# Fitting a minibinder to a bacterial THAP4-like beta-barrel

A binding site built largely from beta-strands poses a mixed chemical problem. Hydrophobic side chains need to be covered closely, while the charged residues and backbone groups among them need partners if water is pushed away. The site considered here belongs to a bacterial THAP4-like heme-binding beta-barrel domain-containing protein, and the sequence shown may be a single domain of it.

Target sequence: MSQHLFIFSPGAWLGEGSIELNMSDEELGFFTKWTVSPPDSEGHIECLQEIQMKGLSETMHNRLVVSGQTPGGFTVQLENEPLGRVVGKGLISDKVIAWEFRIKELGFEGFEFYEKQEDGTYLMRAEFVTSDQFRTLIRGKVWQKAPTTTT

Starting minibinder, 66 residues: MSNIRVLERREVIDGFGFRYLLTIYDEDGEIRQELRPIAPPDLRPLTREEFFNNTPEEVEALLRER

Structure prediction before any mutation:
């Protein structure tokens, strides 16, 4: 944890990448933005991830709550409107932050993997599988947002 | 031309939560699938700069612009 900021430290992160869908030849671009709040009185960290898909007129809001941090792991809760609320398991290593969700009742599983680079950015990849073997492959990068104003 | 028969149509959700209309159809004896993104008809997509440089509240205000 000592070598990671991202979702464990208050701040903002920007990102961009692409989504590949296994039932389509099209690759969609996206922009993303993370806002990480200070820990609350119970030590929980709320993160808001906003996503704008290129060519779509909707912005998605994913709310993550990080809790139960240990040297090697954490609990994550994800909430968004279409998926509802799900709880997952996080893993931490020197170079990687990752988490996964498994919703076997809906045939819905996913993971996100963030690999820290020498410059402090993270390369991300994710995979989501739903019923009927619909697969979403996501890759991109995130970087810390520079302050817009210095006072 | 081609004989196309729709077998199933339903919404699916990607890893970020975006919705798509999945159509499964028979085209000349072959089972095929098509995905189409679903988007609100009265909103415009944000530019990269609009998205990166604004708070969620400011983004909502931009989306109300005529």
């Amino acid at each position: 944890m000592s070598q990671h900021l991202f979702i464990f430290s208050p701040g903002a992160w920007l990102g961009e990448g692409s989504i590949e869908l296994n039932m389509s030849d099209e690759e969609l671009g996206f922009f993303t933005k993370w806002t990480v709040s200070p820990p609350d009185s119970e030590g929980h960290i709320e993160c808001l991830q906003e996503i704008q898909m290129k060519g779509l007129s909707e912005t998605m809001h994913n709310r993550l709550v990080v809790s139960g941090q240990t040297p090697g792991g954490f609990t994550v809760q994800l909430e968004n409107e279409p998926l509802g609320r799900v709880v997952g398991k996080g893993l931490i290593s020197d170079k990687v932050i990752a988490w996964e969700f498994r919703i076997k009742e809906l045939g819905f599983e996913g993971f996100e993997f963030y690999e820290k680079q020498e410059d402090g950015t993270y390369l991300m990849r994710a995979e989501f599988v739903t019923s009927d073997q619909f697969r979403t492959l996501i890759r991109g990068k995130v970087w810390q947002k520079a302050p817009t104003t210095t006072t | 031309m081609s004989n196309i028969r729709v077998l199933e149509r339903r919404e699916v959700i990607d890893g970020f939560g975006f919705r798509y209309l999945l159509t499964i159809y028979d085209e000349d004896g072959e089972i095929r699938q098509e995905l189409r993104p679903i988007a609100p008809p009265d909103l415009r997509p944000l530019t990269r700069e609009e998205f990166f440089n604004n708070t969620p509240e400011e983004v909502e205000a931009l989306l109300r612009e005529r």

All structures and binding outcomes here are computed, and none is measured. Each mutant is made from the running best and compared with it, and its substitutions are carried forward only if it ranks higher.

In the starting model, three binder strands, two helices and several loops meet the target. Most contacts involve side-chain packing, alongside backbone hydrogen bonds and salt bridges from binder Arg10 to target Asp132 and from binder Arg48 to target Glu16.

## The second strand and the region around the first helix

The first mutant changes binder Arg19 to Asn and Leu43 to Glu, and it ranks about level with the starting design. Arg19, on the second strand, only grazes target Glu58 and Pro82, and Asn stays marginally in reach of Pro82. Loop residue Leu43 rests against target Ser57 and makes a backbone hydrogen bond with it, whereas Glu finds no lasting partner. Neither original side chain seems essential, and the starting design remains the running best.

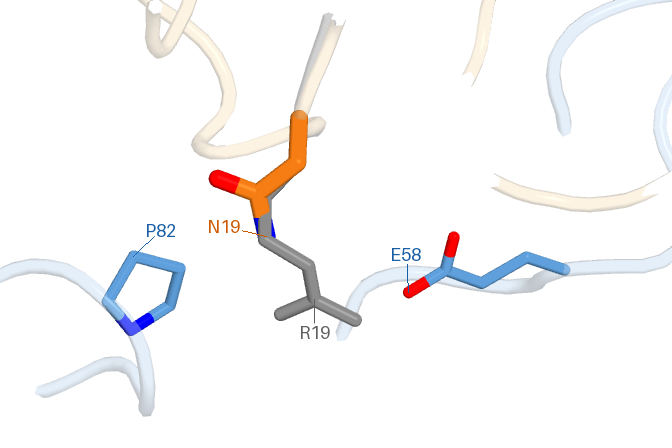
Binder Arg19 to Asn, with the old side chain in gray, the new one in orange, and target Glu58 and Pro82 in blue. Here and below, any dashes link polar atoms that lie close in one sampled model; a bond that most other predictions lack is treated as absent in the text.

Changing binder Phe18 to Ile together with Val59 to Ala lowers predicted affinity. Phe18 reaches from the second strand to target Ile51, Met53, Leu56, Glu58 and Met60, while Val59, on the second helix, only brushes target Lys33 and Thr59. The mutant cannot be placed reliably on the target, so its contacts are unknown. Ile may cover this mostly hydrophobic patch less fully than a broad ring does, but either substitution could be responsible.

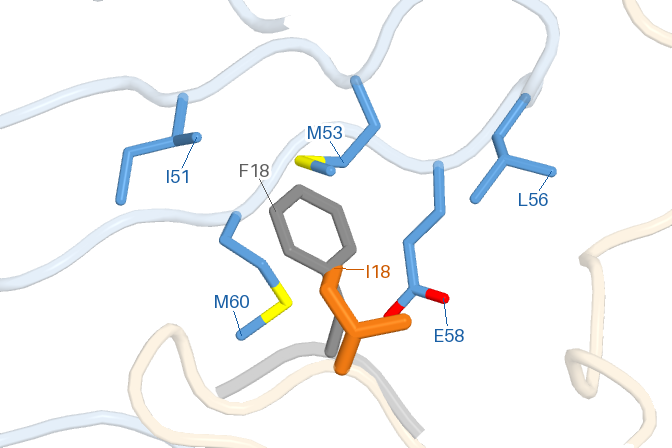
Binder Phe18 to Ile, with target Ile51, Met53, Leu56, Glu58 and Met60.

With binder Phe52 to Glu, the design is predicted to bind far worse. Phe52, on the first helix, lies against target Leu14, Phe31 and Trp143 and makes a backbone hydrogen bond with target Lys145. No dependable bound arrangement emerges for the mutant. The likely cost is twofold: the aromatic packing disappears, and a carboxylate that prefers water is offered to a nonpolar surface.

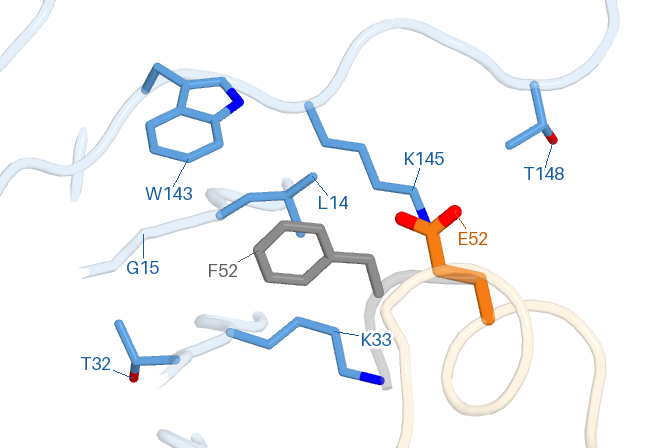
Binder Phe52 to Glu, overlaid on the earlier design's pose, with target residues including Leu14, Trp143 and Lys145.

Binder Leu46 to Gly, in the loop before the first helix, ranks lower. Leu46 makes only glancing contact with target Gln52 and Thr59, and the mutant's placement is uncertain, so the contacts do not explain the loss. One possibility is that glycine loosens a loop that positions the helix.

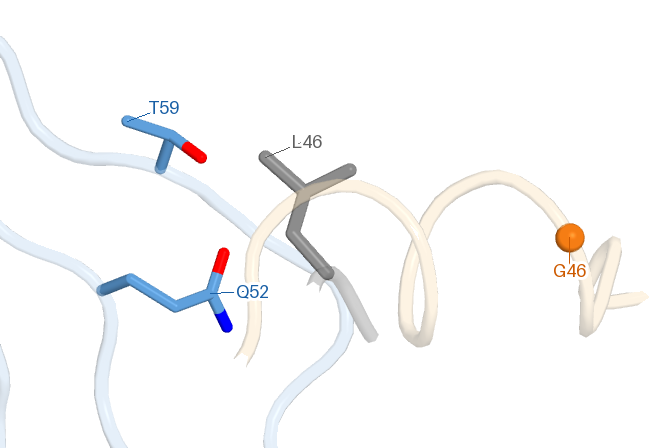
Binder Leu46 to Gly, overlaid on the earlier design's pose, with target Gln52 and Thr59.

## The loops and their neighbours

Binder Asn54 to Gln leaves predicted affinity essentially unchanged. In this loop between the helices, both residues make a backbone hydrogen bond with target Lys33, which suggests that a slightly longer amide fits without adding anything. Elsewhere, the backbone hydrogen bond of binder Phe16 moves from target Asn62 to Asn80. The substitution is not kept.

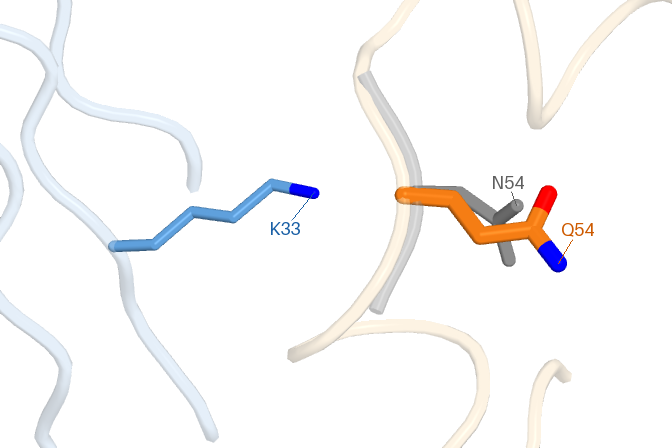
Binder Asn54 to Gln, beside target Lys33.

For binder Phe16 to Ser, predicted affinity falls steeply. Phe16 projects from the loop between the first two strands into a cluster of target Ile19, Phe30, Ile51 and Ile138, and makes a backbone hydrogen bond with target Asn62. The mutant has no trustworthy docked position. Serine is small and polar, so it probably leaves that hydrophobic space unfilled.

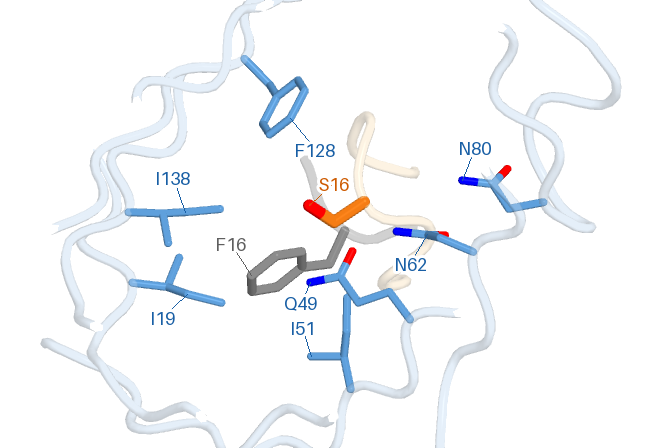
Binder Phe16 to Ser, with target residues including Ile19, Ile51, Asn62 and Ile138.

Pairing binder Ile13 to Val with Ala39 to Leu makes no clear difference to the ranking. On the first strand, Ile13 touches target Pro82 and Leu83; Val retains Pro82 and adds a backbone hydrogen bond with target Thr130. In the loop after the third strand, Ala39 scarcely reaches target Leu56 and Ser57, whereas Leu settles against Leu56. Binder Asp14 also gains contact with target Phe134, and the Phe16 backbone bond again switches to target Asn80. These changes may be minor or may cancel, and neither substitution is retained.

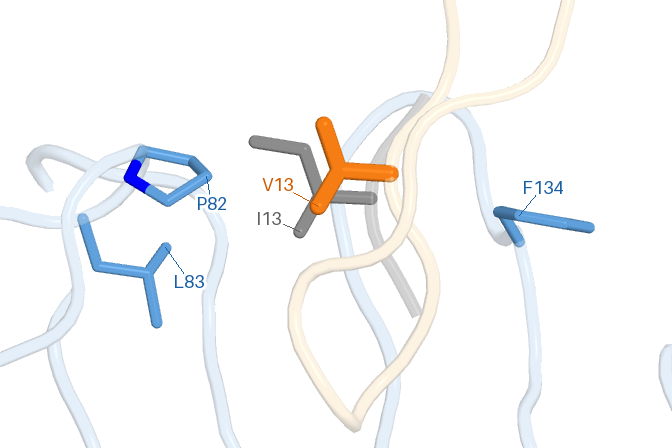
Binder Ile13 to Val, with target Pro82, Leu83 and Phe134.

The mutant carrying binder Pro40 to Ser and Phe51 to Thr is predicted to bind worse. Loop residue Pro40 contacts target Glu58 and makes a backbone hydrogen bond with target Ser57. Phe51, on the first helix, spans target Phe31, Thr32, Lys33, Glu50, Ile51 and Gln52, with a backbone hydrogen bond to Lys33. The new contacts cannot be read with confidence. Losing a ring that lies across neighbouring strands is a plausible cause, although its effect is not separated from that of losing the proline.

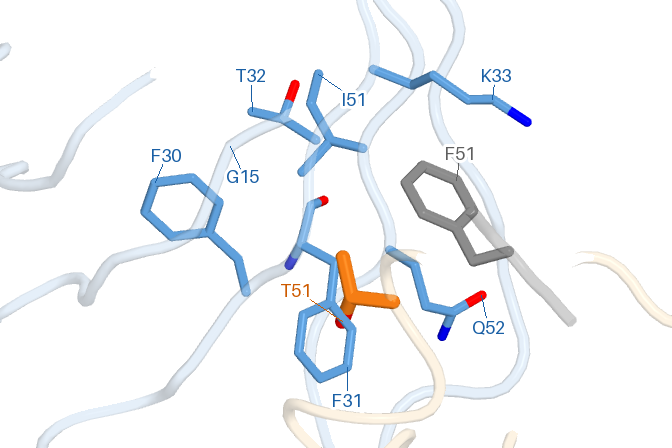
Binder Phe51 to Thr, overlaid on the earlier design's pose, with target residues including Phe31, Thr32, Lys33, Ile51 and Gln52.

Binder Pro45 to Ser ranks about the same as the running best and is set aside. Proline lies against target Leu56 and Ser57, while serine meets the adjacent Gly55. This loop position appears able to trade one small surface contact for another.

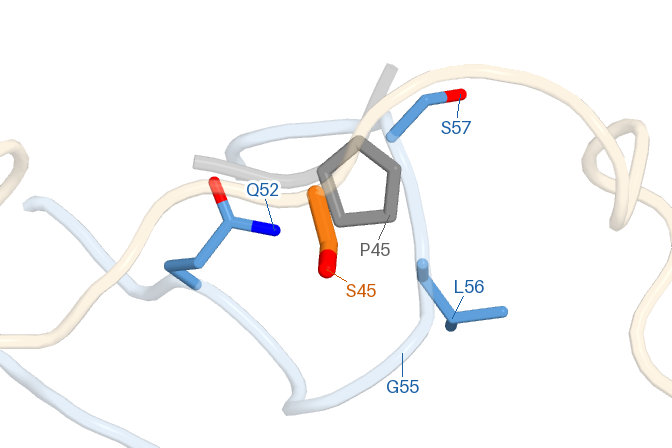
Binder Pro45 to Ser, with target Gln52, Gly55, Leu56 and Ser57.

Predicted affinity falls with binder Gly15 to Pro. The glycine, just before Phe16, sits at the edge of contact with target Phe128, Thr136 and Ile138, and the mutant yields no reliable complex. Glycine allows backbone angles that proline forbids, so the substitution may distort the turn that presents Phe16.

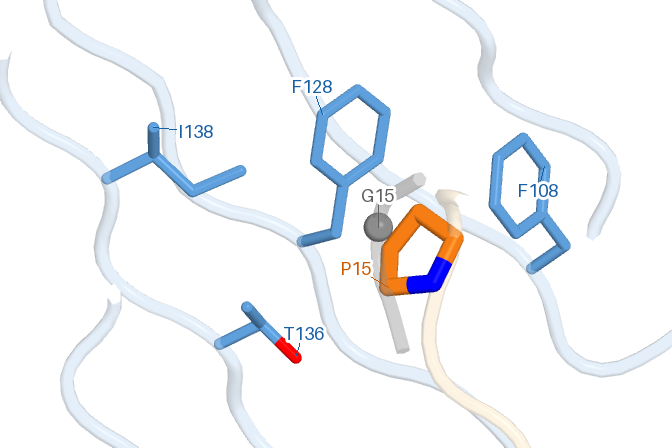
Binder Gly15 to Pro, with target Phe108, Phe128, Thr136 and Ile138.

Predicted affinity rises with binder Ala39 to Glu. Where alanine hardly meets the target, glutamate lies along target Leu56 and hydrogen-bonds to both the backbone and the side chain of target Ser57. Binder Leu43 gives up its backbone bond to Ser57, and that of Phe16 moves to target Asn80, a shift also seen in mutants that rank no higher. Leucine at position 39 also reaches Leu56, with no net gain in its double mutant, so the new hydrogen bonds are the likelier benefit. This mutant becomes the running best.

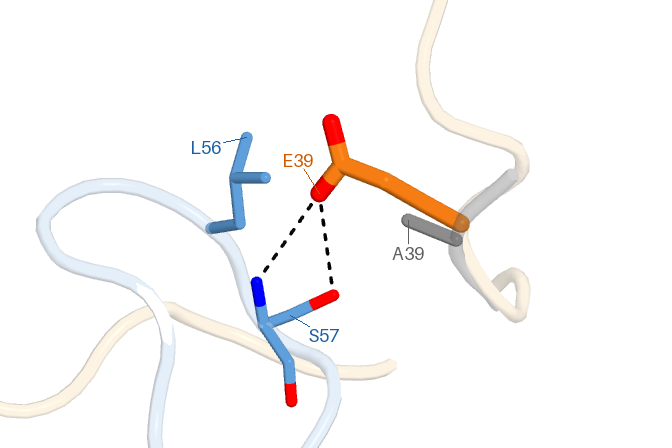
Binder Ala39 to Glu, with target Leu56 and Ser57.

## Around the helices and the turn after the first strand

On the Glu39 background, binder Asn54 to Trp ranks lower. The backbone hydrogen bond with target Lys33 persists and the indole gains no packing partner, so the contacts leave the drop unexplained. Since Gln is tolerated here, the position may simply suit a modest polar side chain better than a bulky ring.

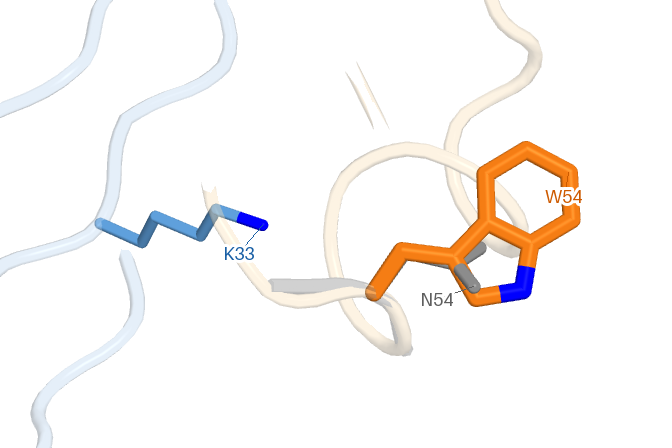
Binder Asn54 to Trp, beside target Lys33.

Combining binder Tyr20 to His with Phe52 to Glu gives a design predicted to bind far worse. Tyr20, on the second strand, covers target Leu21 and Leu28, and Phe52 covers target Leu14, Phe31 and Trp143. How the mutant would sit is unresolved. Phe52 to Glu alone causes a large fall in the starting design and could account for this one, leaving the effect of His20 unknown.

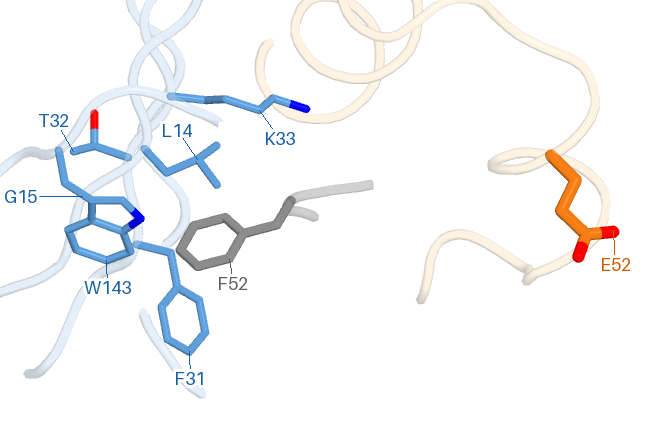
Binder Phe52 to Glu, overlaid on the earlier design's pose, with target residues including Leu14, Phe31 and Trp143.

Binder Gly15 to Pro with Glu60 to Ala ranks far lower. In the running best, Gly15 makes a backbone hydrogen bond with target Thr136. Proline, which has no backbone NH, loses that bond while pressing against target Phe108, Phe128 and Thr136. On the second helix, Glu60 touches and hydrogen-bonds to target His61, whereas alanine has no persistent contact. Binder Glu39 also loses its bond to the target Ser57 side chain. The added packing seems not to repay the polar losses. Proline is already unfavorable alone, and the share due to Ala60 is unclear.

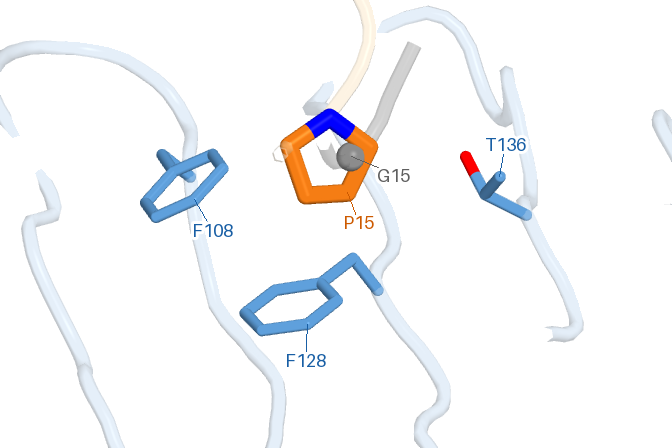
Binder Gly15 to Pro, with target Phe108, Phe128 and Thr136.

The mutant with binder Val12 to Leu and Phe16 to Trp is predicted to bind better. On the first strand, Val12 touches only target Phe134, while the longer leucine also reaches Met23 and Asp132. Trp16 keeps the contacts with target Ile19, Phe30, Ile51 and Ile138 and the backbone bond to Asn80, and binder Asp14 gains contact with target Phe134. Both larger side chains may fill their spaces more completely, but neither can be credited alone. Leu12 and Trp16 join Glu39 in the running best.

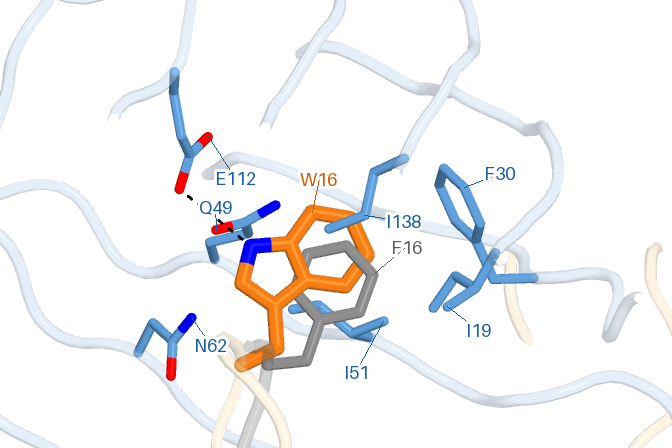
Binder Phe16 to Trp, with target residues including Ile19, Phe30, Ile51, Glu112 and Ile138.

Binder Val59 to Ala, now by itself, lowers predicted affinity. Valine only skims target Lys33, Glu50 and Thr59, and alanine holds no steady contact. Binder Pro56 also loses its packing against target Leu48, and Glu39 loses its bond to the target Ser57 backbone. Valine may therefore help seat the second helix. The result also cautions against blaming Phe18 to Ile alone for the earlier loss.

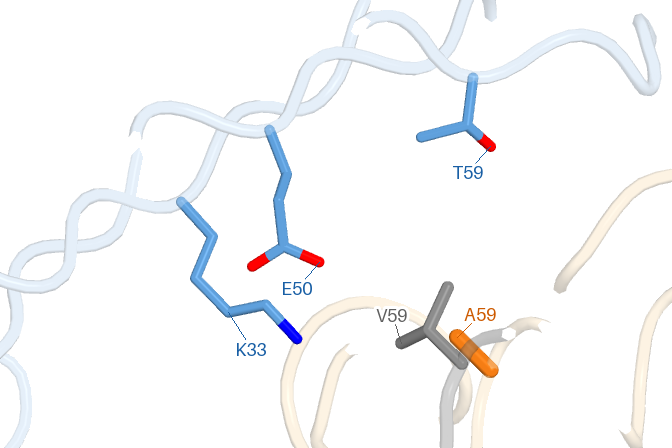
Binder Val59 to Ala, with target Lys33, Glu50 and Thr59.

## The surfaces around target Ser57 and Thr136

Binder Pro40 to Asp ranks higher. In the running best, Pro40 rests against target Glu58 but lacks the backbone hydrogen bond with target Ser57 seen in the starting model. Aspartate exchanges the Glu58 contact for that bond, and binder Phe18 gains contact with target Thr59. The benefit may come from a freer loop backbone, since no salt bridge appears for the new charge. Asp40 is carried forward.

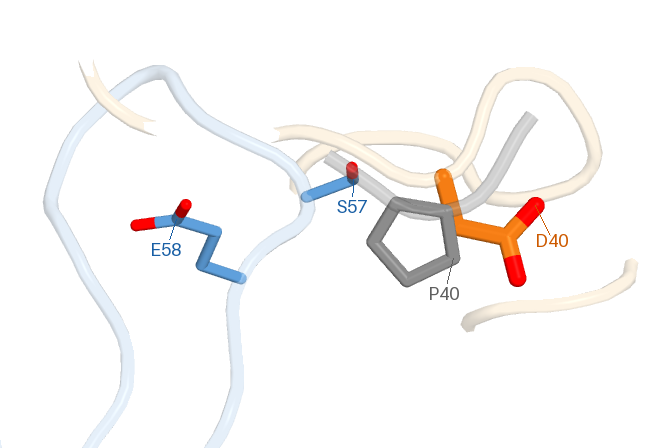
Binder Pro40 to Asp, with target Ser57 and Glu58.

With binder Asp14 to His, predicted affinity falls sharply. Asp14, on the first strand, lies against target Phe134 and Thr136. Histidine additionally reaches target Phe128, Thr130 and Arg135, and hydrogen-bonds to Thr136 and the Phe134 backbone. Binder Trp16, Gln33 and Pro37 gain packing too. However, binder Leu12 loses target Met23 and Asp132, and Ile13 loses its backbone bond with target Thr130. The ring may displace the first strand, although the contacts alone do not explain so large a fall. Asp14 stays.

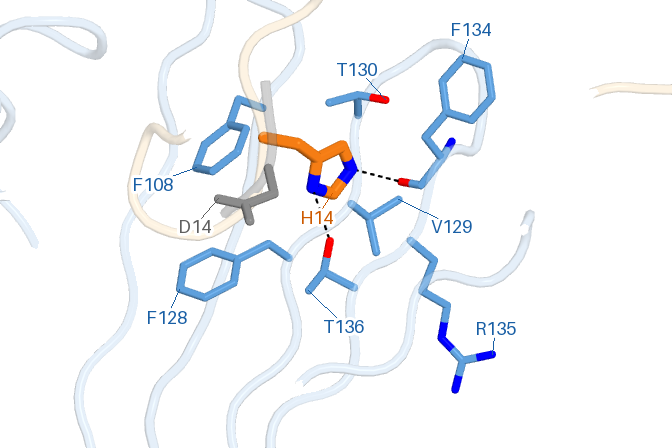
Binder Asp14 to His, with target residues including Phe128, Thr130, Phe134, Arg135 and Thr136.

## The whole interface

The best design overall carries Val12 to Leu, Phe16 to Trp, Ala39 to Glu and Pro40 to Asp. It ranks far higher than the start, and its interface is predicted with confidence. In this model, binder Trp16 also hydrogen-bonds to target Glu112, something a phenyl ring cannot do.

Final sequence: MSNIRVLERRELIDGWGFRYLLTIYDEDGEIRQELRPIEDPDLRPLTREEFFNNTPEEVEALLRER

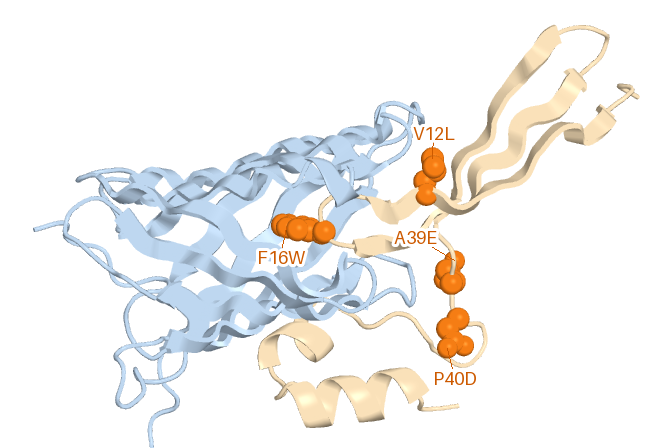
The whole final complex, with the target in pale blue, the binder in pale orange, and side chains that differ from the start as orange spheres.

The predictions favor a binder that lays aromatic side chains on the barrel's hydrophobic patches. The strongest evidence is at binder position 16, among target Ile19, Phe30, Ile51 and Ile138, and at Phe52, against target Leu14, Phe31 and Trp143. Trp16 is favored in combination with Leu12. Binder Phe18, Tyr20 and Phe51 extend the aromatic cover, although their individual contributions are not isolated. Beside target Leu56 and Ser57, the preference is for hydrogen bonding, supplied by the Glu39 side chain and a backbone bond at Asp40.

The predictions also favor keeping binder Asp14, Gly15, Leu46 and Val59, which may position the main contacts. They argue against a small polar residue at 16, a carboxylate at 52, proline at 15, histidine at 14, tryptophan at 54, and trimming 46 or 59 to a very small residue. Extra contacts appear useful only when the surrounding strands and loops stay well seated on the target.